# Designing a minibinder for bacterial arsenate reductase

This site on bacterial arsenate reductase posed a polar problem: a binder had to fit against loops and short helical stretches rich in arginine, lysine and threonine, whose side chains are costly to strip of water.

Target sequence: MSMQLICTKTCGTCRKAVALLEDKGIAFEYREYRKDPLSKEELLDVLRKLGVGPREVLRTRDANKLGLRGDESDAELIDLMAEHPMLLQRPIGIVGEKAALGRPPEALLEIV

The 75-residue starting binder: SLLIAFLFFPVREIERPLNRLMPRIRRELRRRMGPRRGERVFKRINNEKTDFMDDLGEPVYILAEMERERRRRNQ

Co-folded model of the target and the binder:
Amino acid sequence: MSMQLICTKTCGTCRKAVALLEDKGIAFEYREYRKDPLSKEELLDVLRKLGVGPREVLRTRDANKLGLRGDESDAELIDLMAEHPMLLQRPIGIVGEKAALGRPPEALLEIV
Amino acid sequence: SLLIAFLFFPVREIERPLNRLMPRIRRELRRRMGPRRGERVFKRINNEKTDFMDDLGEPVYILAEMERERRRRNQ
Repeated sequence: MSMQLICTKTCGTCRKAVALLEDKGIAFEYREYRKDPLSKEELLDVLRKLGVGPREVLRTRDANKLGLRGDESDAELIDLMAEHPMLLQRPIGIVGEKAALGRPPEALLEIV
Repeated sequence: SLLIAFLFFPVREIERPLNRLMPRIRRELRRRMGPRRGERVFKRINNEKTDFMDDLGEPVYILAEMERERRRRNQ
């Protein structure tokens, strides 16, 4: 199965993840999520596969810029992440029913 | 190109000493807090460092892409 890699080109860790996958000969489909944002349904599916709540994949620096106070419910965070794609931590790899957060990028190798 | 490599030089010069420091921080955290808790705390610190470096590098990457596009138009 080919990996779907949720990334953005301006992110250094995403570029390291791409380099790692290419060096290992692992095929992937690149999704530039700032241009092609995840729908709420897609986000819920990713969280289910990762096995985490939305707060575990929330970019705190971008959340602070939006004035989030840390008391938001999971449902509120999911809505905000669908509306503001930069809130989602990247890279994320998906292979079938498995997903991994690529921080460090080597974690992506665990789901191949 | 030499110009694009020059744009990234300051980012690499900030990241290099941080990367040398991180193993020392990891060892000290594991020593003071034990291997499990120390590793958990280290992972949080390292995630913040990589987020900071990614954010710092974003405008440099954009400038590098603008320079690549300029060169394609001028060829």

All structures and effects on binding were a prediction model's estimates, presumably reasonable but never measured. Each variant made swaps in the reference, meaning the best binder up to that point.

## 1. E15->F + E48->D + D51->H

Binder E15 formed a salt bridge with target K16, and E48 grazed target T60. Binder D51 paired with target R59 and R103 and hydrogen-bonded to Q89. Predicted affinity fell sharply, leaving no reliable pose. Lost charge pairing or added bulk may have been responsible.

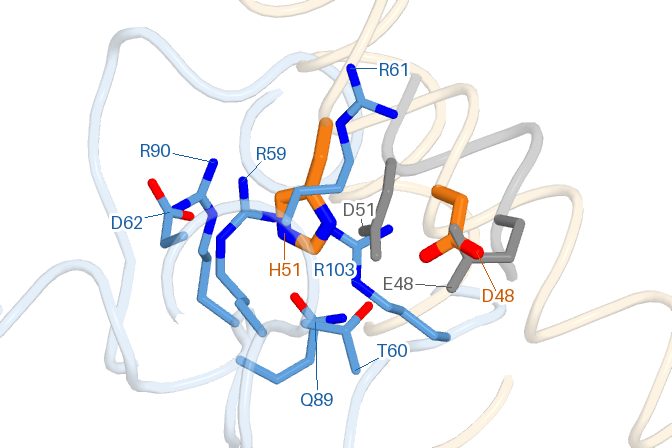
D51->H + E48->D overlaid on the reference pose near target R59, T60 and R103, with old side chains gray, new ones orange and target residues blue. The close-ups each come from a single predicted structure, whose polar contacts are dashed; only those that persist from model to model count as bonds in the text.

## 2. E15->Q + D54->L + E58->T

Binder E15 paired with target K16, and E58 with target R34 while hydrogen-bonding to T10. Binder D54 nestled against target C11, G12 and T13, hydrogen-bonded to G12 and T13, and bridged to R103. The variant scored far below the reference and could not be placed reliably. Leucine cannot accept hydrogen bonds, a likely part of the cost.

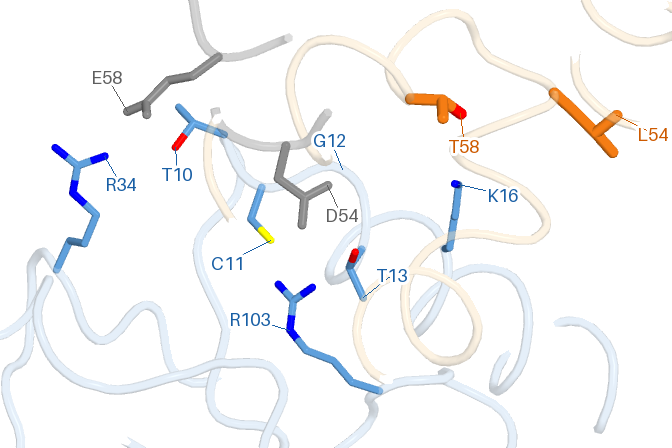
D54->L + E58->T overlaid on the reference pose near target T10, T13, R34 and R103.

## 3. L3->F + P17->A + F52->L

Binder L3 and P17 had no lasting target contacts, and F52 brushed target R61. Predicted affinity was essentially unchanged, so the reference stayed. L52 touched that arginine just as lightly. Binder Y61 traded target K9 for G12, while binder I62 and E65 reached target T10 and K9 respectively, without evident benefit.

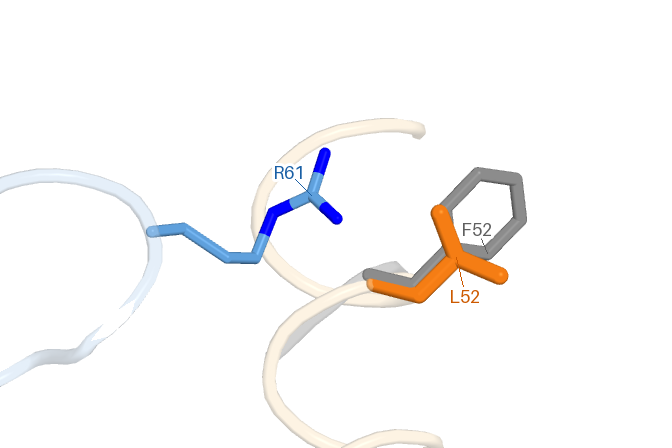
F52->L beside target R61.

## 4. D54->S + D55->E + Y61->Q

Binder D54 held target C11 through T13, D55 paired with target R59 and R61, and Y61 lay against target K9, T10 and R15. Predicted affinity was far lower, with no dependable pose. Removing a carboxylate, lengthening another or losing the aromatic ring could each have contributed.

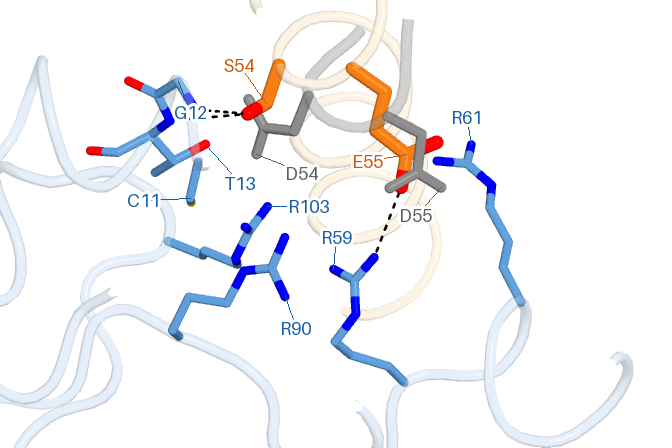
D54->S + D55->E near target T13, R59, R61 and R103.

## 5. E15->Q + D51->Y + D54->W

Binder E15 bridged to target K16, while D51 and D54 shared target R103. The variant was predicted to bind much worse. Its placement was uncertain, but large aromatics probably suited this polar, positive patch poorly.

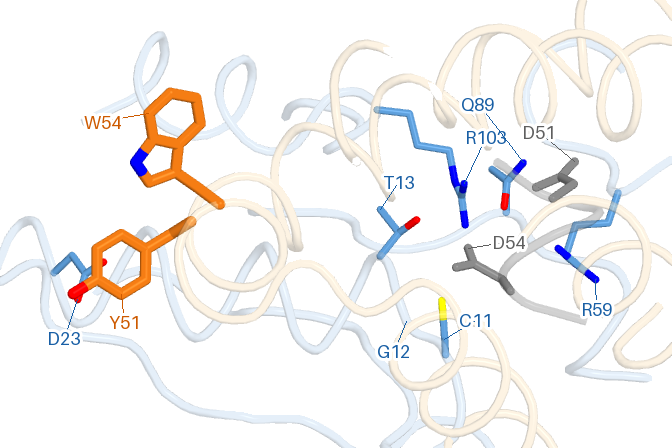
D51->Y + D54->W overlaid on the reference pose near target T13, R59 and R103.

## 6. F8->S + N47->I + D54->H

Binder F8 and N47 skimmed target R15 and R103 respectively, whereas D54 bonded to the target backbone. Predicted affinity dropped steeply, and no clear pose emerged. Histidine, larger and mostly neutral, was plausibly a poor substitute for aspartate.

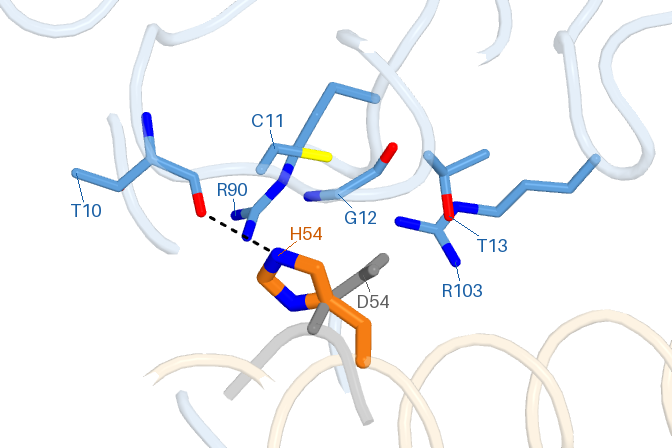
D54->H near target C11, G12, T13 and R103.

## 7. D51->F + F52->L + D54->L

Binder D51 and D54 both offset the charge of target R103, and F52 lightly met target R61. This combination scored far below the reference, without a trustworthy pose. Replacing the acids with hydrocarbon likely left target hydrogen-bond donors unsatisfied.

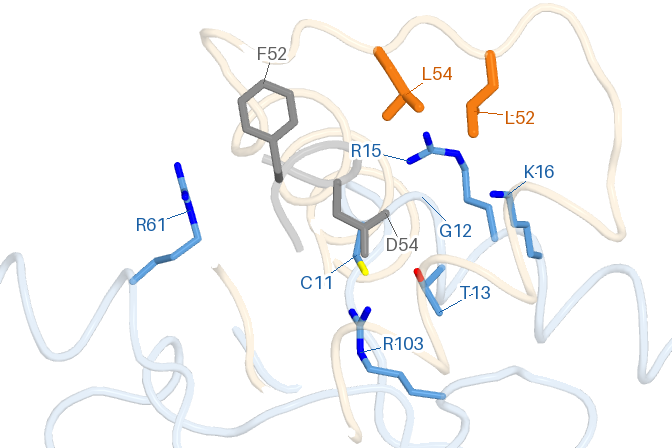
F52->L + D54->L overlaid on the reference pose near target T13, R61 and R103.

## 8. F8->P + E15->A + D54->S

Binder F8 grazed target R15, E15 paired with target K16, and D54 engaged target G12, T13 and R103. Predicted affinity was much lower, and the pose was unresolved. Serine lacks aspartate's reach and charge, though proline may also have disturbed the binder's first helix.

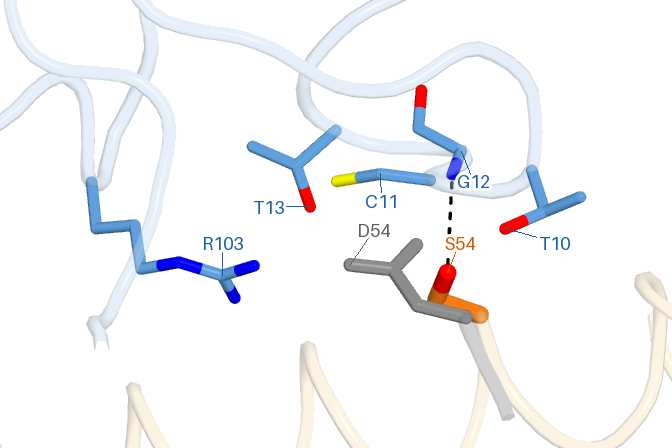
D54->S near target G12, T13 and R103.

## 9. L3->F + D51->S + F52->L

Binder L3 had no stable target partner, D51 engaged target R59, Q89 and R103, and F52 brushed target R61. Predicted affinity rose greatly, and this variant became the reference.

Binder S51 hydrogen-bonded to target R59 and Q89, and L52 settled against target R61. The salt bridges from binder positions 15 and 51 disappeared. Variant 3 had carried L3->F + F52->L without gain, which pointed to serine, although its P17->A blurred the comparison. A small hydroxyl may have preserved hydrogen bonding at a lower cost in shed water than a carboxylate.

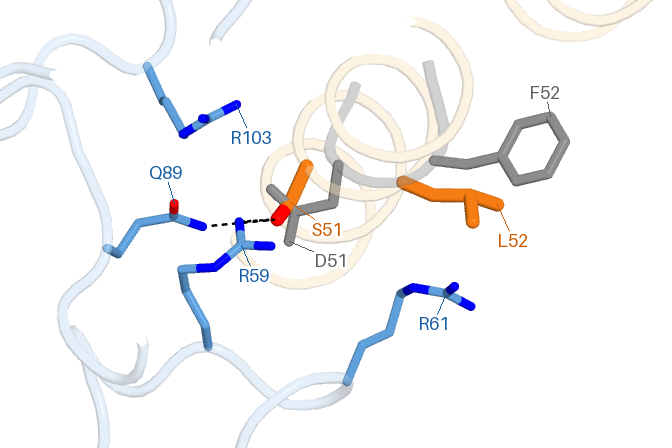
D51->S + F52->L near target R59, R61, Q89 and R103.

## 10. D55->E + E58->Y + E65->M

In the new reference, binder D55 bridged to target R59 and R61, E58 to target R34, and E65 to target R15. Predicted affinity fell heavily, with no credible pose. Removing or repositioning these acids probably spoiled the match to the arginines.

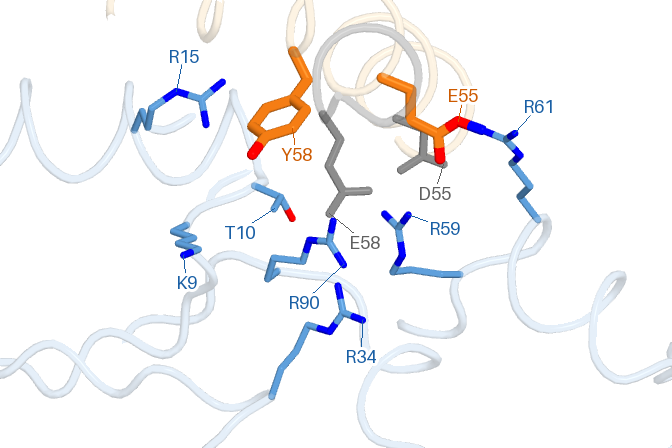
D55->E + E58->Y near target T10, R34, R59 and R61.

## 11. P17->A + G38->A + S51->D

Binder P17 and G38 lacked persistent target contacts, while S51 bonded to target R59 and Q89. The variant was predicted to bind worse. D51 regained its bridges to target R59 and R103, as did E15 to target K16. However, binder T50 lost its hydrogen bond to target R103, and L52 its packing against target R61. The restored charge may have cost its neighbours more than it contributed.

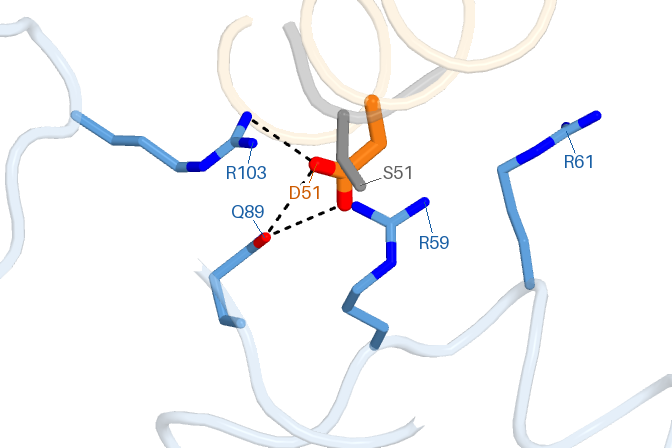
S51->D near target R59, R61, Q89 and R103.

## 12. D54->H + I62->Y + E65->Q

Binder D54 bonded to target T13 and R103, I62 rested on target T10, and E65 paired with target R15. The result scored far below the reference and had no reliable placement. As in variant 6, histidine at position 54 was a likely contributor.

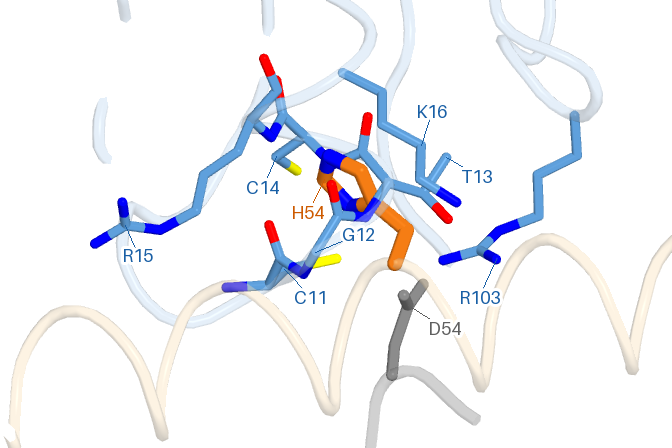
D54->H overlaid on the reference pose near target C11, T13 and R103.

## 13. E15->Q + S51->H + I62->Y

Binder E15 now only skimmed target K16, S51 bonded to target R59 and Q89, and I62 touched target T10. Predicted affinity was far lower, and the pose was uncertain. With D54 intact, extra bulk at position 51 or 62 was a plausible cause.

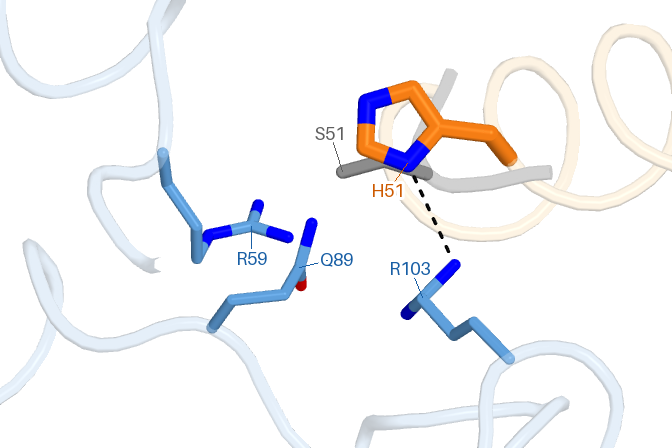
S51->H near target R59, Q89 and R103.

## 14. L52->D + D55->Y + Y61->D

Binder L52 and D55 both engaged target R61, while binder Y61 covered target T10, G12 and R15. Predicted affinity fell sharply, leaving the contacts undefined. Extra negative charge apparently could not make up for lost packing and a well-placed acid.

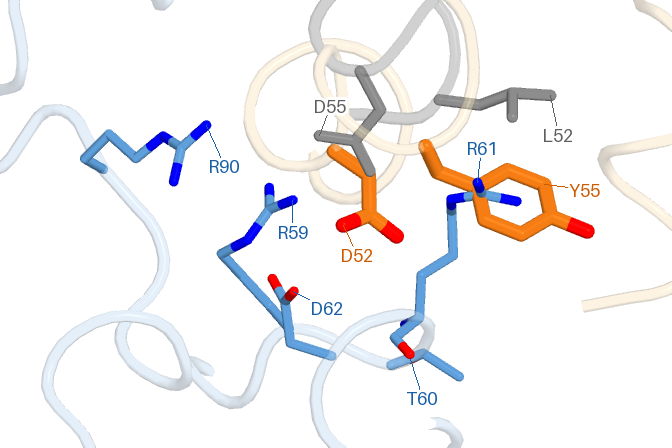
L52->D + D55->Y overlaid on the reference pose near target R59, T60 and R61.

## 15. E15->R + E58->K + E65->G

Binder E15 lay near target K16, and E58 and E65 paired with target R34 and R15 respectively. The variant was predicted to bind far worse, with no convincing pose. The basic target surface probably repelled the reversed charges, and glycine may have loosened the helix.

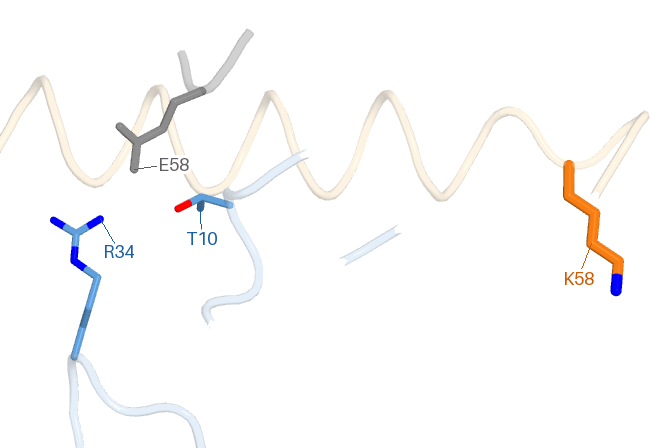
E58->K overlaid on the reference pose near target T10 and R34.

## 16. P10->L + G38->A + M66->E

None of these binder residues touched the target consistently. Predicted affinity rose, making this the reference. The new side chains also lacked steady contacts, but binder E65 gained a salt bridge to target K9. Replacing proline and glycine may have steadied the helices, though the contacts could not establish the cause.

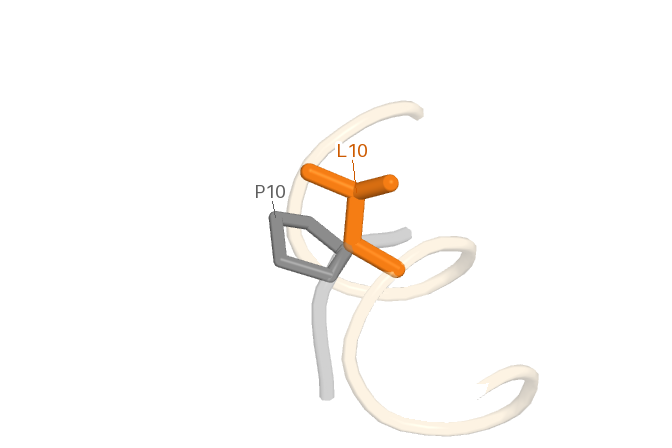
P10->L, with no target residue close enough to be drawn.

## 17. L21->V + R36->E + S51->D

Binder L21 and R36 had no regular target partners, and S51 hydrogen-bonded to target Q89. Predicted affinity was much lower. D51 kept that bond and added bridges to target R59 and R103, so the contacts did not explain the drop. Burying the charge may have been costly, as in variant 11, or the other swaps may have unsettled the fold.

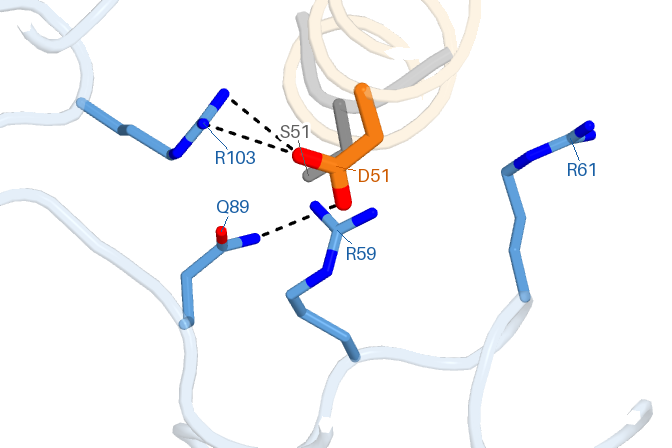
S51->D near target R59, R61, Q89 and R103.

## What the predictions favored

The best design was variant 16, which scored far above the start and carried L3->F + P10->L + G38->A + D51->S + F52->L + M66->E.

Final sequence: SLFIAFLFFLVREIERPLNRLMPRIRRELRRRMGPRRAERVFKRINNEKTSLMDDLGEPVYILAEEERERRRRNQ

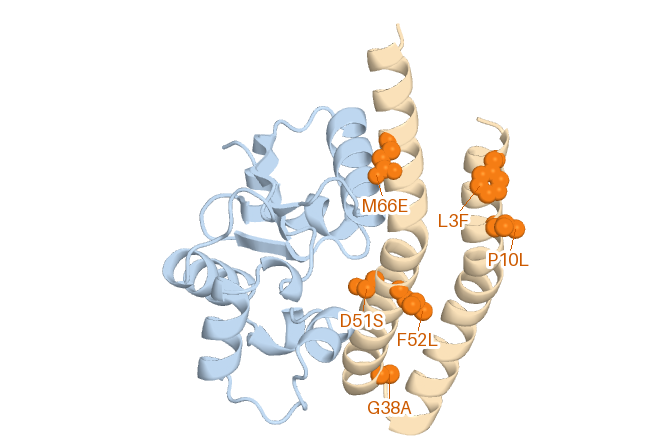
The final complex, with the target pale blue, the binder pale orange and side chains that differ from the start as orange spheres.

The predictions favored precisely placed acids along the binder's second helix. D54 sat against target C11 through T13 and paired with R103, and every variant replacing it scored far lower, though always alongside other swaps. D55 met target R59 and R61, E58 met target T10 and R34, and E65 met target K9.

Around these acids, the preferred binder had a small, neutral S51 bonding to target Q89, with E48 and T50 bonding to target T60 and R103 respectively. Packing came from L52 on target R61, Y61 on target K9, T10 and R15, and I62 on target T10. Helix-friendly residues away from the interface may also have helped.

The predictions disfavored combinations that put rings or aspartate at binder position 51, removed or reversed the second helix's interface acids, or made its packing residues more polar. Even on this basic surface, additional salt bridges did not guarantee higher predicted affinity.